# Nanobody substitutions against a DUF1858 domain-containing protein

The target was a DUF1858 domain-containing protein from Carnobacteriaceae.

Target sequence: MKEISLNDTVYDTVSKHPEVREVIVGLGFSPLRDDKMLQTAGRMMTLGKAAKQFGISYETIVTTMQNNGFQVKEKHL

Starting nanobody, numbered sequentially along the chain: QVQLQESGGGLVQAGGSLRLSCAASERIGDDYVMGWFRQGPGKEREFAAAILWVFGITYYADSVKGRFTISRDNDKNTVYLQMNSLKPDDTAVYYCAAAELVPDPDIRSPEDYDYWGQGTQVTVSS

In silico complex, binder last:
Amino acid sequence: MKEISLNDTVYDTVSKHPEVREVIVGLGFSPLRDDKMLQTAGRMMTLGKAAKQFGISYETIVTTMQNNGFQVKEKHL
Amino acid sequence: QVQLQESGGGLVQAGGSLRLSCAASERIGDDYVMGWFRQGPGKEREFAAAILWVFGITYYADSVKGRFTISRDNDKNTVYLQMNSLKPDDTAVYYCAAAELVPDPDIRSPEDYDYWGQGTQVTVSS
Repeated sequence: MKEISLNDTVYDTVSKHPEVREVIVGLGFSPLRDDKMLQTAGRMMTLGKAAKQFGISYETIVTTMQNNGFQVKEKHL
Repeated sequence: QVQLQESGGGLVQAGGSLRLSCAASERIGDDYVMGWFRQGPGKEREFAAAILWVFGITYYADSVKGRFTISRDNDKNTVYLQMNSLKPDDTAVYYCAAAELVPDPDIRSPEDYDYWGQGTQVTVSS
């Protein structure tokens, strides 16, 4: 099972695992489907920071990632 | 050409609160960052807070984290800075700034911002 870190930027995560982009878009971040937005805003945000600000629970992220073949490295946000 | 106008500055007692506003002359694009910088007497202009327009994700200098809150109103093209628990060291001219994001941006650097307001004075008395 592939692993991601909530402390990596969204840009770095998608660069390592391109298939995760649509997973992140589906969590509520549809502007990240735009390459320009991924290359700019995506370098400034992490999944952990975005989840905290948008009120997405750690459990929701872990379940979503596991359903898509990814383990989350961290034990909490 | 985006023009920025700050308002809401003034004199306040230590421990008090102020809310600054920054109105943009045009609609702010999704690929923009808006920021607040401040310059105290005899000091360099320093980063206080920023917000990514599209996501509303916020960033703060350590010196203001927990006391200041940046926010936006997309319909009014306005960014706000709510300043609570003010200290004399917060005395400064506060500047609103805006930039279109580039790859690998440095939102904490004044040099990365293209548009600036005229500034509003905040004075915190002891």

All structures and binding outcomes here are computational predictions, and none was measured in an assay.

## Trial 1: p.Tyr59Thr and p.Asp104His

Tyr59, in the binder's CDR2, lay against target Met44 and Lys49 and hydrogen-bonded to the Met44 backbone. Asp104, in CDR3, only grazed target Gln39 and Arg43. Carrying both substitutions, the binder was predicted to interact far more weakly than the starting design, which remained the working design. No reliable pose emerged. Threonine was probably too short to replace the ring, although His104 may also have contributed.

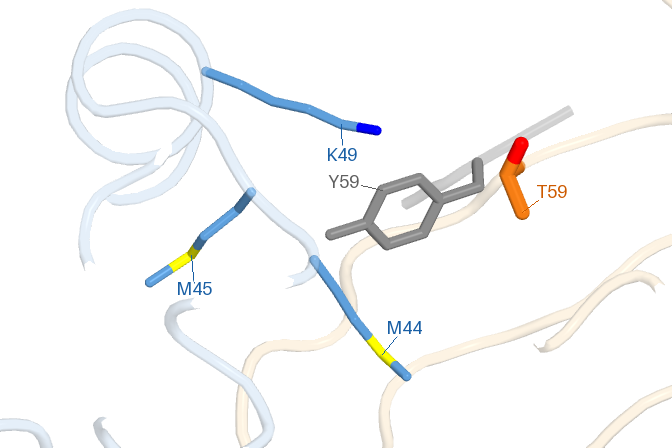
Close-up of p.Tyr59Thr, with the old side chain in gray, the new one in orange, and target Met44, Met45 and Lys49 in blue. Throughout, dashed lines are the polar contacts of just the one model drawn; the text goes by what most predictions agree on, which may be fewer bonds.

## Trial 2: p.Tyr59Gln, p.Leu101Asn and p.Pro103His

Binder Tyr59 covered target Met44 and Lys49. In CDR3, Leu101 rested on the target's helical Thr40, Ala41 and Met44, and Pro103 on Thr40. Compared with the working design, the variant showed a large loss of predicted affinity and was discarded. It could not be placed with confidence. More polar side chains plausibly made poor partners for this largely nonpolar patch.

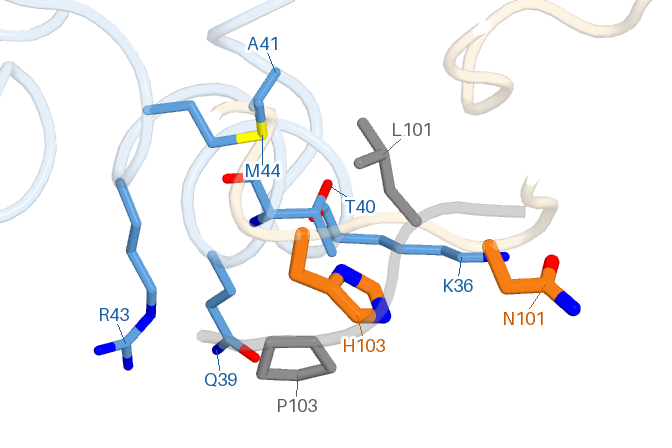
Close-up of p.Pro103His and p.Leu101Asn, laid onto the earlier design's pose, near target Thr40, Ala41 and Met44.

## Trial 3: p.Asp30Asn, p.Asp31Ala and p.Gly56Leu

In the binder's CDR1, Asp30 brushed target Met37 and Asp31 formed a salt bridge with target Lys36. The backbone of CDR2 Gly56 hydrogen-bonded to target Gln53. The computed verdict was a large loss, so the working design stood. The binding geometry was uncertain. Alanine could not keep the salt bridge, and leucine may have strained a loop suited to glycine.

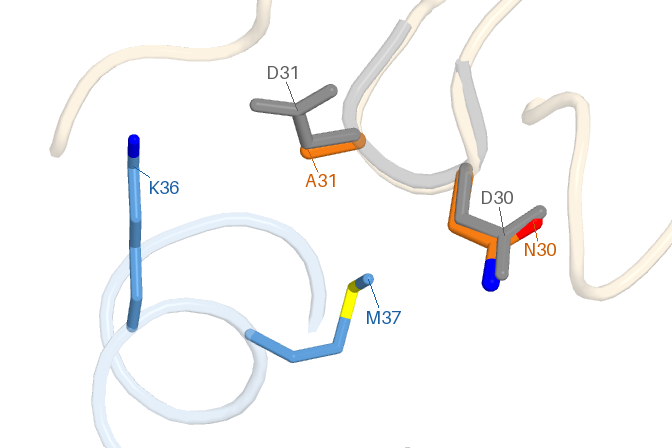
Close-up of p.Asp31Ala and p.Asp30Asn with target Lys36 and Met37.

## Trial 4: p.Ile57Val and p.Thr58Lys

Binder Ile57 nestled among target Met45, Lys49, Ala50, Gln53 and Phe54, while the backbone of its neighbor Thr58 hydrogen-bonded to Lys49 and Gln53. The pair appeared to hurt predicted binding and was not kept. Val57 no longer reached Ala50 or Phe54. Lys58 retained the backbone bond to Lys49 but merely leaned on Gln53. An underfilled hollow, the lost bond or the added positive charge near Lys49 could each have mattered.

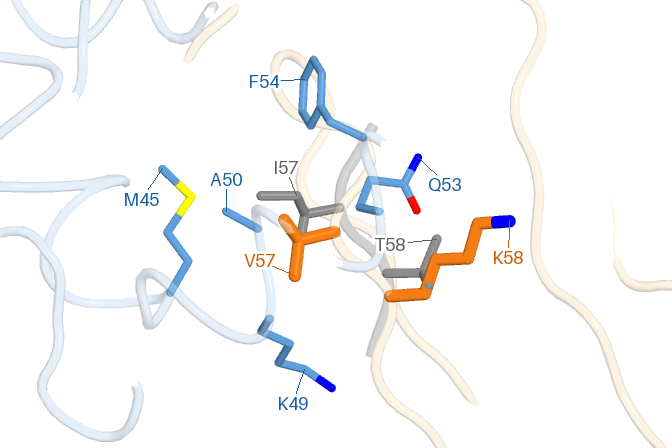
Close-up of p.Ile57Val and p.Thr58Lys with target Met45, Lys49, Ala50, Gln53 and Phe54.

## Trial 5: p.Val33Ile and p.Val102Ala

Val33, in the binder's CDR1, had no consistent target contact, and CDR3 Val102 only skimmed target Thr40. The variant showed improved predicted binding and became the working design. Ile33 reached target Met44 and Ala102 remained peripheral, while binder Phe55 lost contact with target Ala41. Isoleucine's extra carbon may have helped bury the methionine, but neither substitution was tested alone.

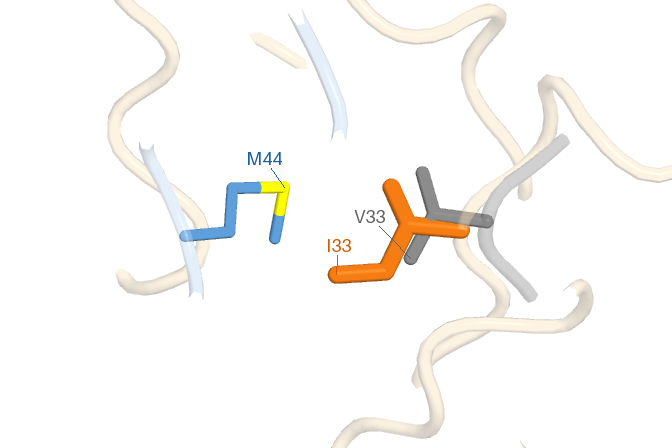
Close-up of p.Val33Ile with target Met44.

## Trial 6: p.Ile33Val, p.Phe55Leu and p.Tyr59Leu

Binder Ile33 touched target Met44, and Tyr59 contacted Met44 and Lys49. CDR2 Phe55 sat in a hydrophobic cluster of target Phe29, Pro31, Leu32, Met45 and Phe54. With these substitutions, the modelled interaction was much weaker than that of the working design, which was retained. No dependable pose was found. Hydrophobicity alone seemed insufficient, perhaps because leucine lacks the broad face of an aromatic ring.

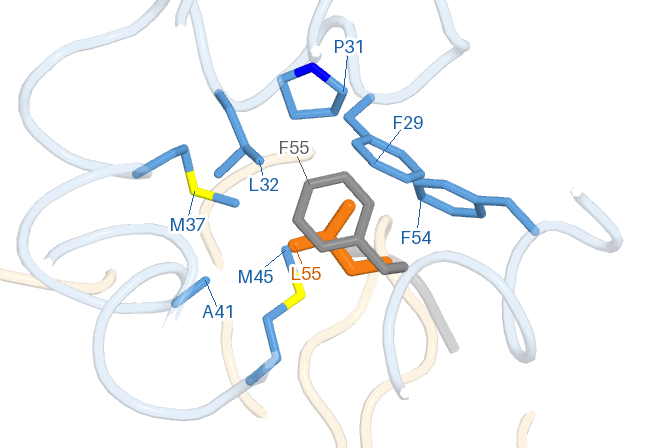
Close-up of p.Phe55Leu among target Phe29, Pro31, Leu32, Met45 and Phe54.

## Trial 7: p.Tyr59Trp and p.Pro105Leu

Binder Tyr59 still lay over target Met44 and Lys49, bonded to the Met44 backbone, and CDR3 Pro105 also touched Met44. Relative to the working design, the variant gained predicted affinity, and both substitutions were carried forward.

Trp59 kept the packing but gave up the hydrogen bond. Leu105 contacted Met44, while binder Leu52 lost its contact there. The wider ring may have covered the methionine and the lysine's carbon chain better, though Leu105 could share the credit. The tyrosine's hydrogen bond was apparently dispensable.

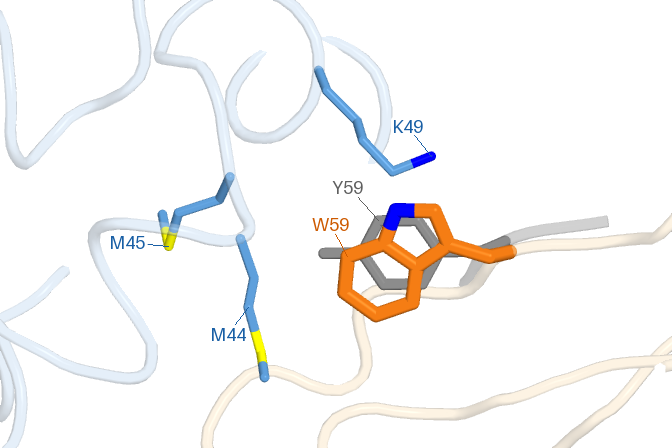
Close-up of p.Tyr59Trp with target Met44, Met45 and Lys49.

## Trial 8: p.Asp30Glu, p.Leu52Trp and p.Pro103Ser

Binder Asp30 lightly touched target Met37, CDR2 Leu52 met target Ala41, and Pro103 now rested on target Thr40 and Arg43. The prediction was a heavy loss, and the set was dropped. The complex had no trustworthy arrangement. Tryptophan may have been too bulky at 52, and serine may have loosened a loop that proline had stiffened.

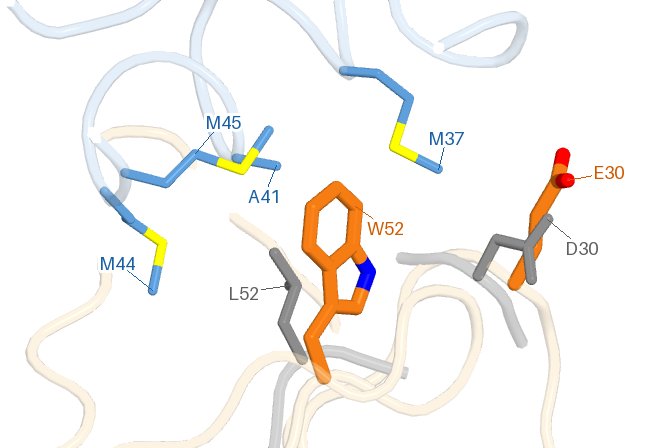
Close-up of p.Leu52Trp and p.Asp30Glu with target Met37, Ala41, Met44 and Met45.

## Trial 9: p.Thr58Ile and p.Leu101Tyr

Binder Thr58 made backbone hydrogen bonds to target Lys49 and Gln53, with a further bond to Gln53. Leu101 lay against target Thr40, Ala41 and Met44. These substitutions appeared to harm modelled binding severely, leaving the working design unchanged. The pose was unresolved. Isoleucine lacks threonine's hydroxyl, and tyrosine may have fitted poorly in the space that leucine occupied.

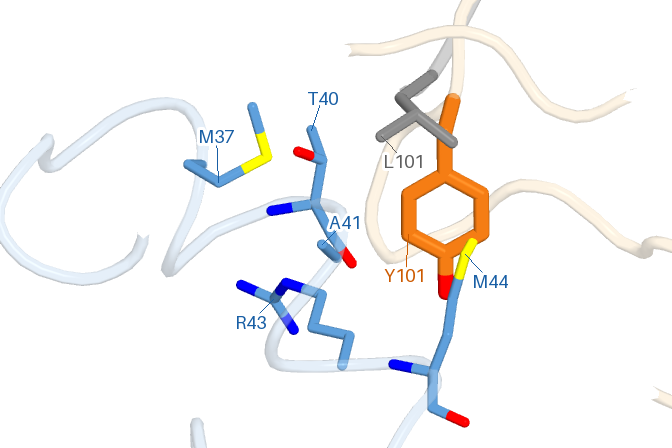
Close-up of p.Leu101Tyr, laid onto the earlier design's pose, near target Thr40, Ala41 and Met44.

## Trial 10: p.Leu52Trp, p.Gly56Arg and p.Leu101Val

Binder Leu52 contacted target Ala41, Gly56 now only grazed target Gln53, and Leu101 spanned target Thr40, Ala41 and Met44. The variant showed greatly reduced predicted binding and was set aside.

The binder shifted. Trp52 spread over target Met37, Thr40, Ala41 and Met44, and Arg56 made a backbone bond to Gln53. Val101 kept only Thr40 and added a backbone bond to Lys36. Binder Phe55 moved from target Phe29 and Phe54 toward Met37 and Ala41, and Val54 left target Pro31. The new contacts probably could not compensate for disturbing the aromatic cluster.

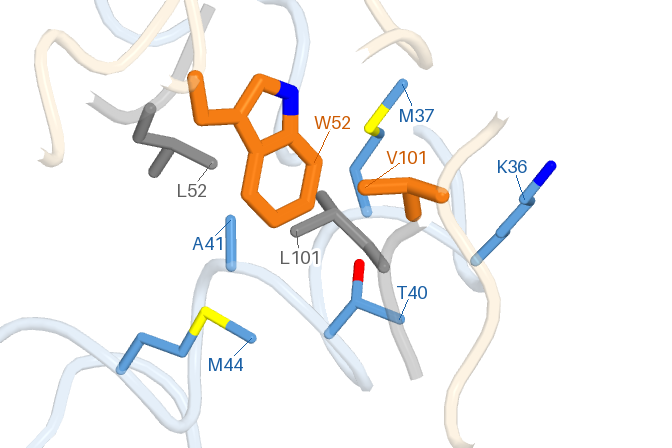
Close-up of p.Leu52Trp and p.Leu101Val with target Lys36, Met37, Thr40, Ala41 and Met44.

## Trial 11: p.Ile57Met, p.Ile107Leu and p.Arg108Tyr

Binder Ile57 now touched target Met45, Lys49 and Ala50. In CDR3, Ile107 just brushed target Met44, and Arg108 had no lasting contact. Carrying these substitutions, the binder was predicted to interact more strongly than the working design, and it took over that role.

Met57 kept the existing contacts and extended to target Phe54, while Leu107 settled against Met44. Methionine's flexible, unbranched chain may have suited the hollow better. Tyr108 stayed clear of the target, so contacts did not explain any contribution from it.

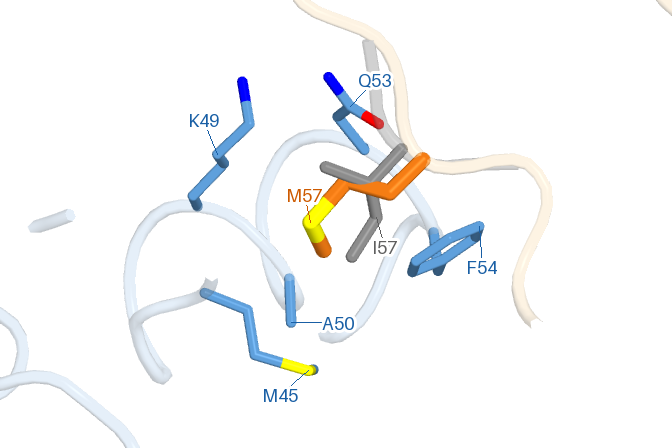
Close-up of p.Ile57Met with target Met45, Lys49, Ala50, Gln53 and Phe54.

## Trial 12: p.Ala102His and p.Pro103Trp

Binder Ala102 skimmed target Thr40, and Pro103 lay on Thr40 and Arg43. Against the working design, predicted affinity fell sharply, and the pair was rejected. His102 stayed marginal, Trp103 touched Arg43 but not Thr40, and binder Val54 lost target Met37. Proline's compact ring may have fitted the helix surface in a way that tryptophan could not.

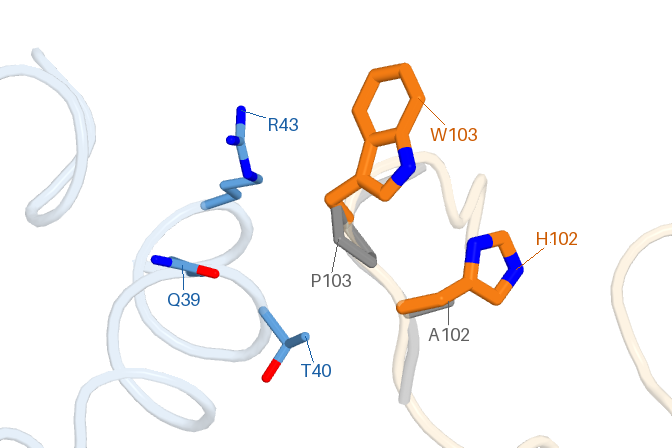
Close-up of p.Pro103Trp and p.Ala102His with target Gln39, Thr40 and Arg43.

## Trial 13: p.Met57Trp, p.Trp59Phe and p.Ala102Arg

Binder Met57 contacted target Met45, Lys49, Ala50 and Phe54, Trp59 covered Met44 and Lys49, and Ala102 grazed Thr40. The calculated result was a large loss, so the working design stayed.

Trp57 traded Lys49 and Phe54 for target Phe29 and Ala41, Phe59 traded Lys49 for Met45, and Arg102 remained peripheral. Binder Thr58 lost its backbone bond to Lys49, and Phe55 left Met45. Despite some added packing on Ala41 and Met44, releasing Lys49 was a likely cost.

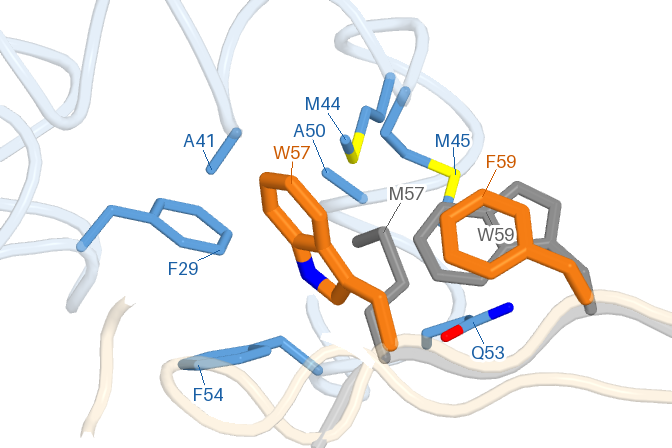
Close-up of p.Met57Trp and p.Trp59Phe with target Phe29, Ala41, Met44, Met45, Ala50 and Phe54.

## Trial 14: p.Phe55Gln and p.Pro103Gln

Binder Phe55 sat among target Phe29, Pro31, Leu32 and Met45, and Pro103 rested on Thr40 and Arg43. The pair appeared to weaken predicted binding greatly and was not adopted.

Gln55 touched only target Pro31 and Phe54, and Gln103 only Arg43. Binder Val54 lost Pro31, and Leu101 exchanged Ala41 for Met37. New contacts to Met44, including a hydrogen bond from Trp59, did not rescue the variant. A polar amide was probably a poor replacement for the ring in this hydrophobic cluster.

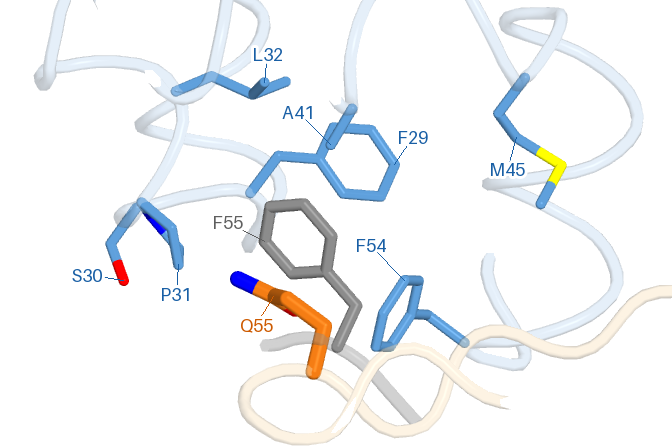
Close-up of p.Phe55Gln with target Phe29, Pro31, Leu32, Met45 and Phe54.

## Trial 15: p.Leu101Phe and p.Pro103Val

Binder Leu101 contacted target Thr40, Ala41 and Met44, with Pro103 alongside on Thr40 and Arg43. The variant showed much poorer computed binding and was discarded. It yielded no credible pose. Both replacements were hydrophobic, suggesting that side-chain shape or loop conformation mattered here as well.

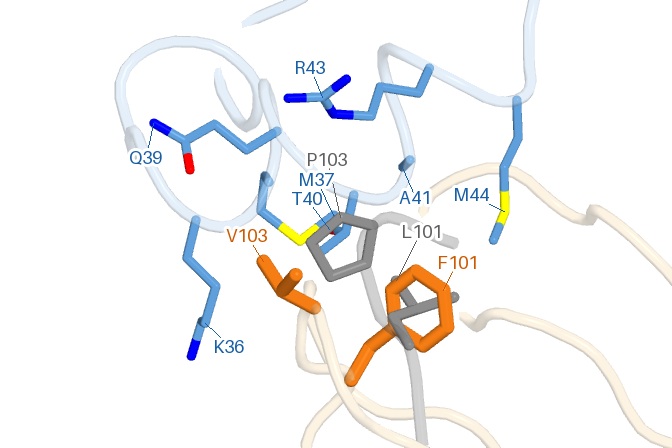
Close-up of p.Leu101Phe and p.Pro103Val with target Thr40, Ala41, Arg43 and Met44.

## Trial 16: p.Met57Ile, p.Trp59Tyr and p.Ala102Pro

Binder Met57 reached target Met45, Lys49, Ala50 and Phe54, Trp59 lay on Met44 and Lys49, and Ala102 brushed Thr40. With these substitutions, the predicted interaction was far weaker than that of the working design, which was kept.

Ile57 missed Phe54. Tyr59 regained its bond to the Met44 backbone but no longer packed against that residue, although binder Leu52 and Leu105 did. Pro102 remained marginal, and Pro103 lost Thr40. The reversions may have undone earlier gains, or the added proline may have distorted CDR3.

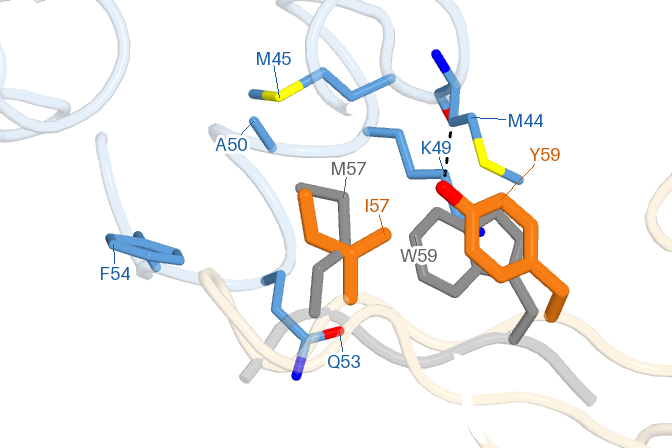
Close-up of p.Met57Ile and p.Trp59Tyr with target Met44, Met45, Lys49, Ala50 and Phe54.

## The final design

The best design overall came from trial 11 and carried p.Val33Ile, p.Ile57Met, p.Tyr59Trp, p.Val102Ala, p.Pro105Leu, p.Ile107Leu and p.Arg108Tyr. It was predicted to bind far better than the starting nanobody, with a confidently modelled interface.

Final sequence: QVQLQESGGGLVQAGGSLRLSCAASERIGDDYIMGWFRQGPGKEREFAAAILWVFGMTWYADSVKGRFTISRDNDKNTVYLQMNSLKPDDTAVYYCAAAELAPDLDLYSPEDYDYWGQGTQVTVSS

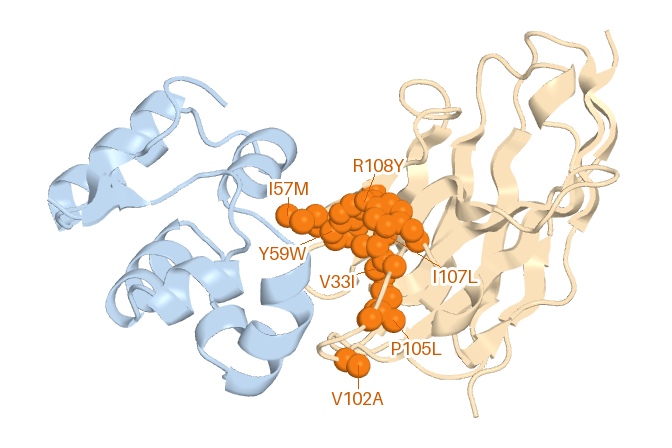
The whole final complex, with the target in pale blue, the binder in pale orange, and side chains that differ from the start as orange spheres.

## What the predictions favored against this target

The predictions favored a mostly hydrophobic interface carried by CDR2 and CDR3. In CDR2, they favored aromatic Phe55 in the cluster around target Phe29, Leu32 and Met45, flexible Met57 reaching target Phe54, and broad Trp59 over target Met44 and Lys49. Thr58 supplied hydrogen bonds to target Lys49 and Gln53, while aliphatic Leu52 and Val54 covered target Ala41, Pro31 and Met37.

In CDR3, they favored Leu101 and Pro103 against the target helix bearing Thr40 to Met44, with a small residue at 102. Every accepted set of substitutions placed a new nonpolar side chain against target Met44, including Leu107.

The predictions argued against replacing binder Phe55, Gly56, Thr58, Leu101 or Pro103, against tryptophan at 52 or 57, and against nonaromatic residues at 59. Because substitutions were always tested in groups, these preferences remained inferences.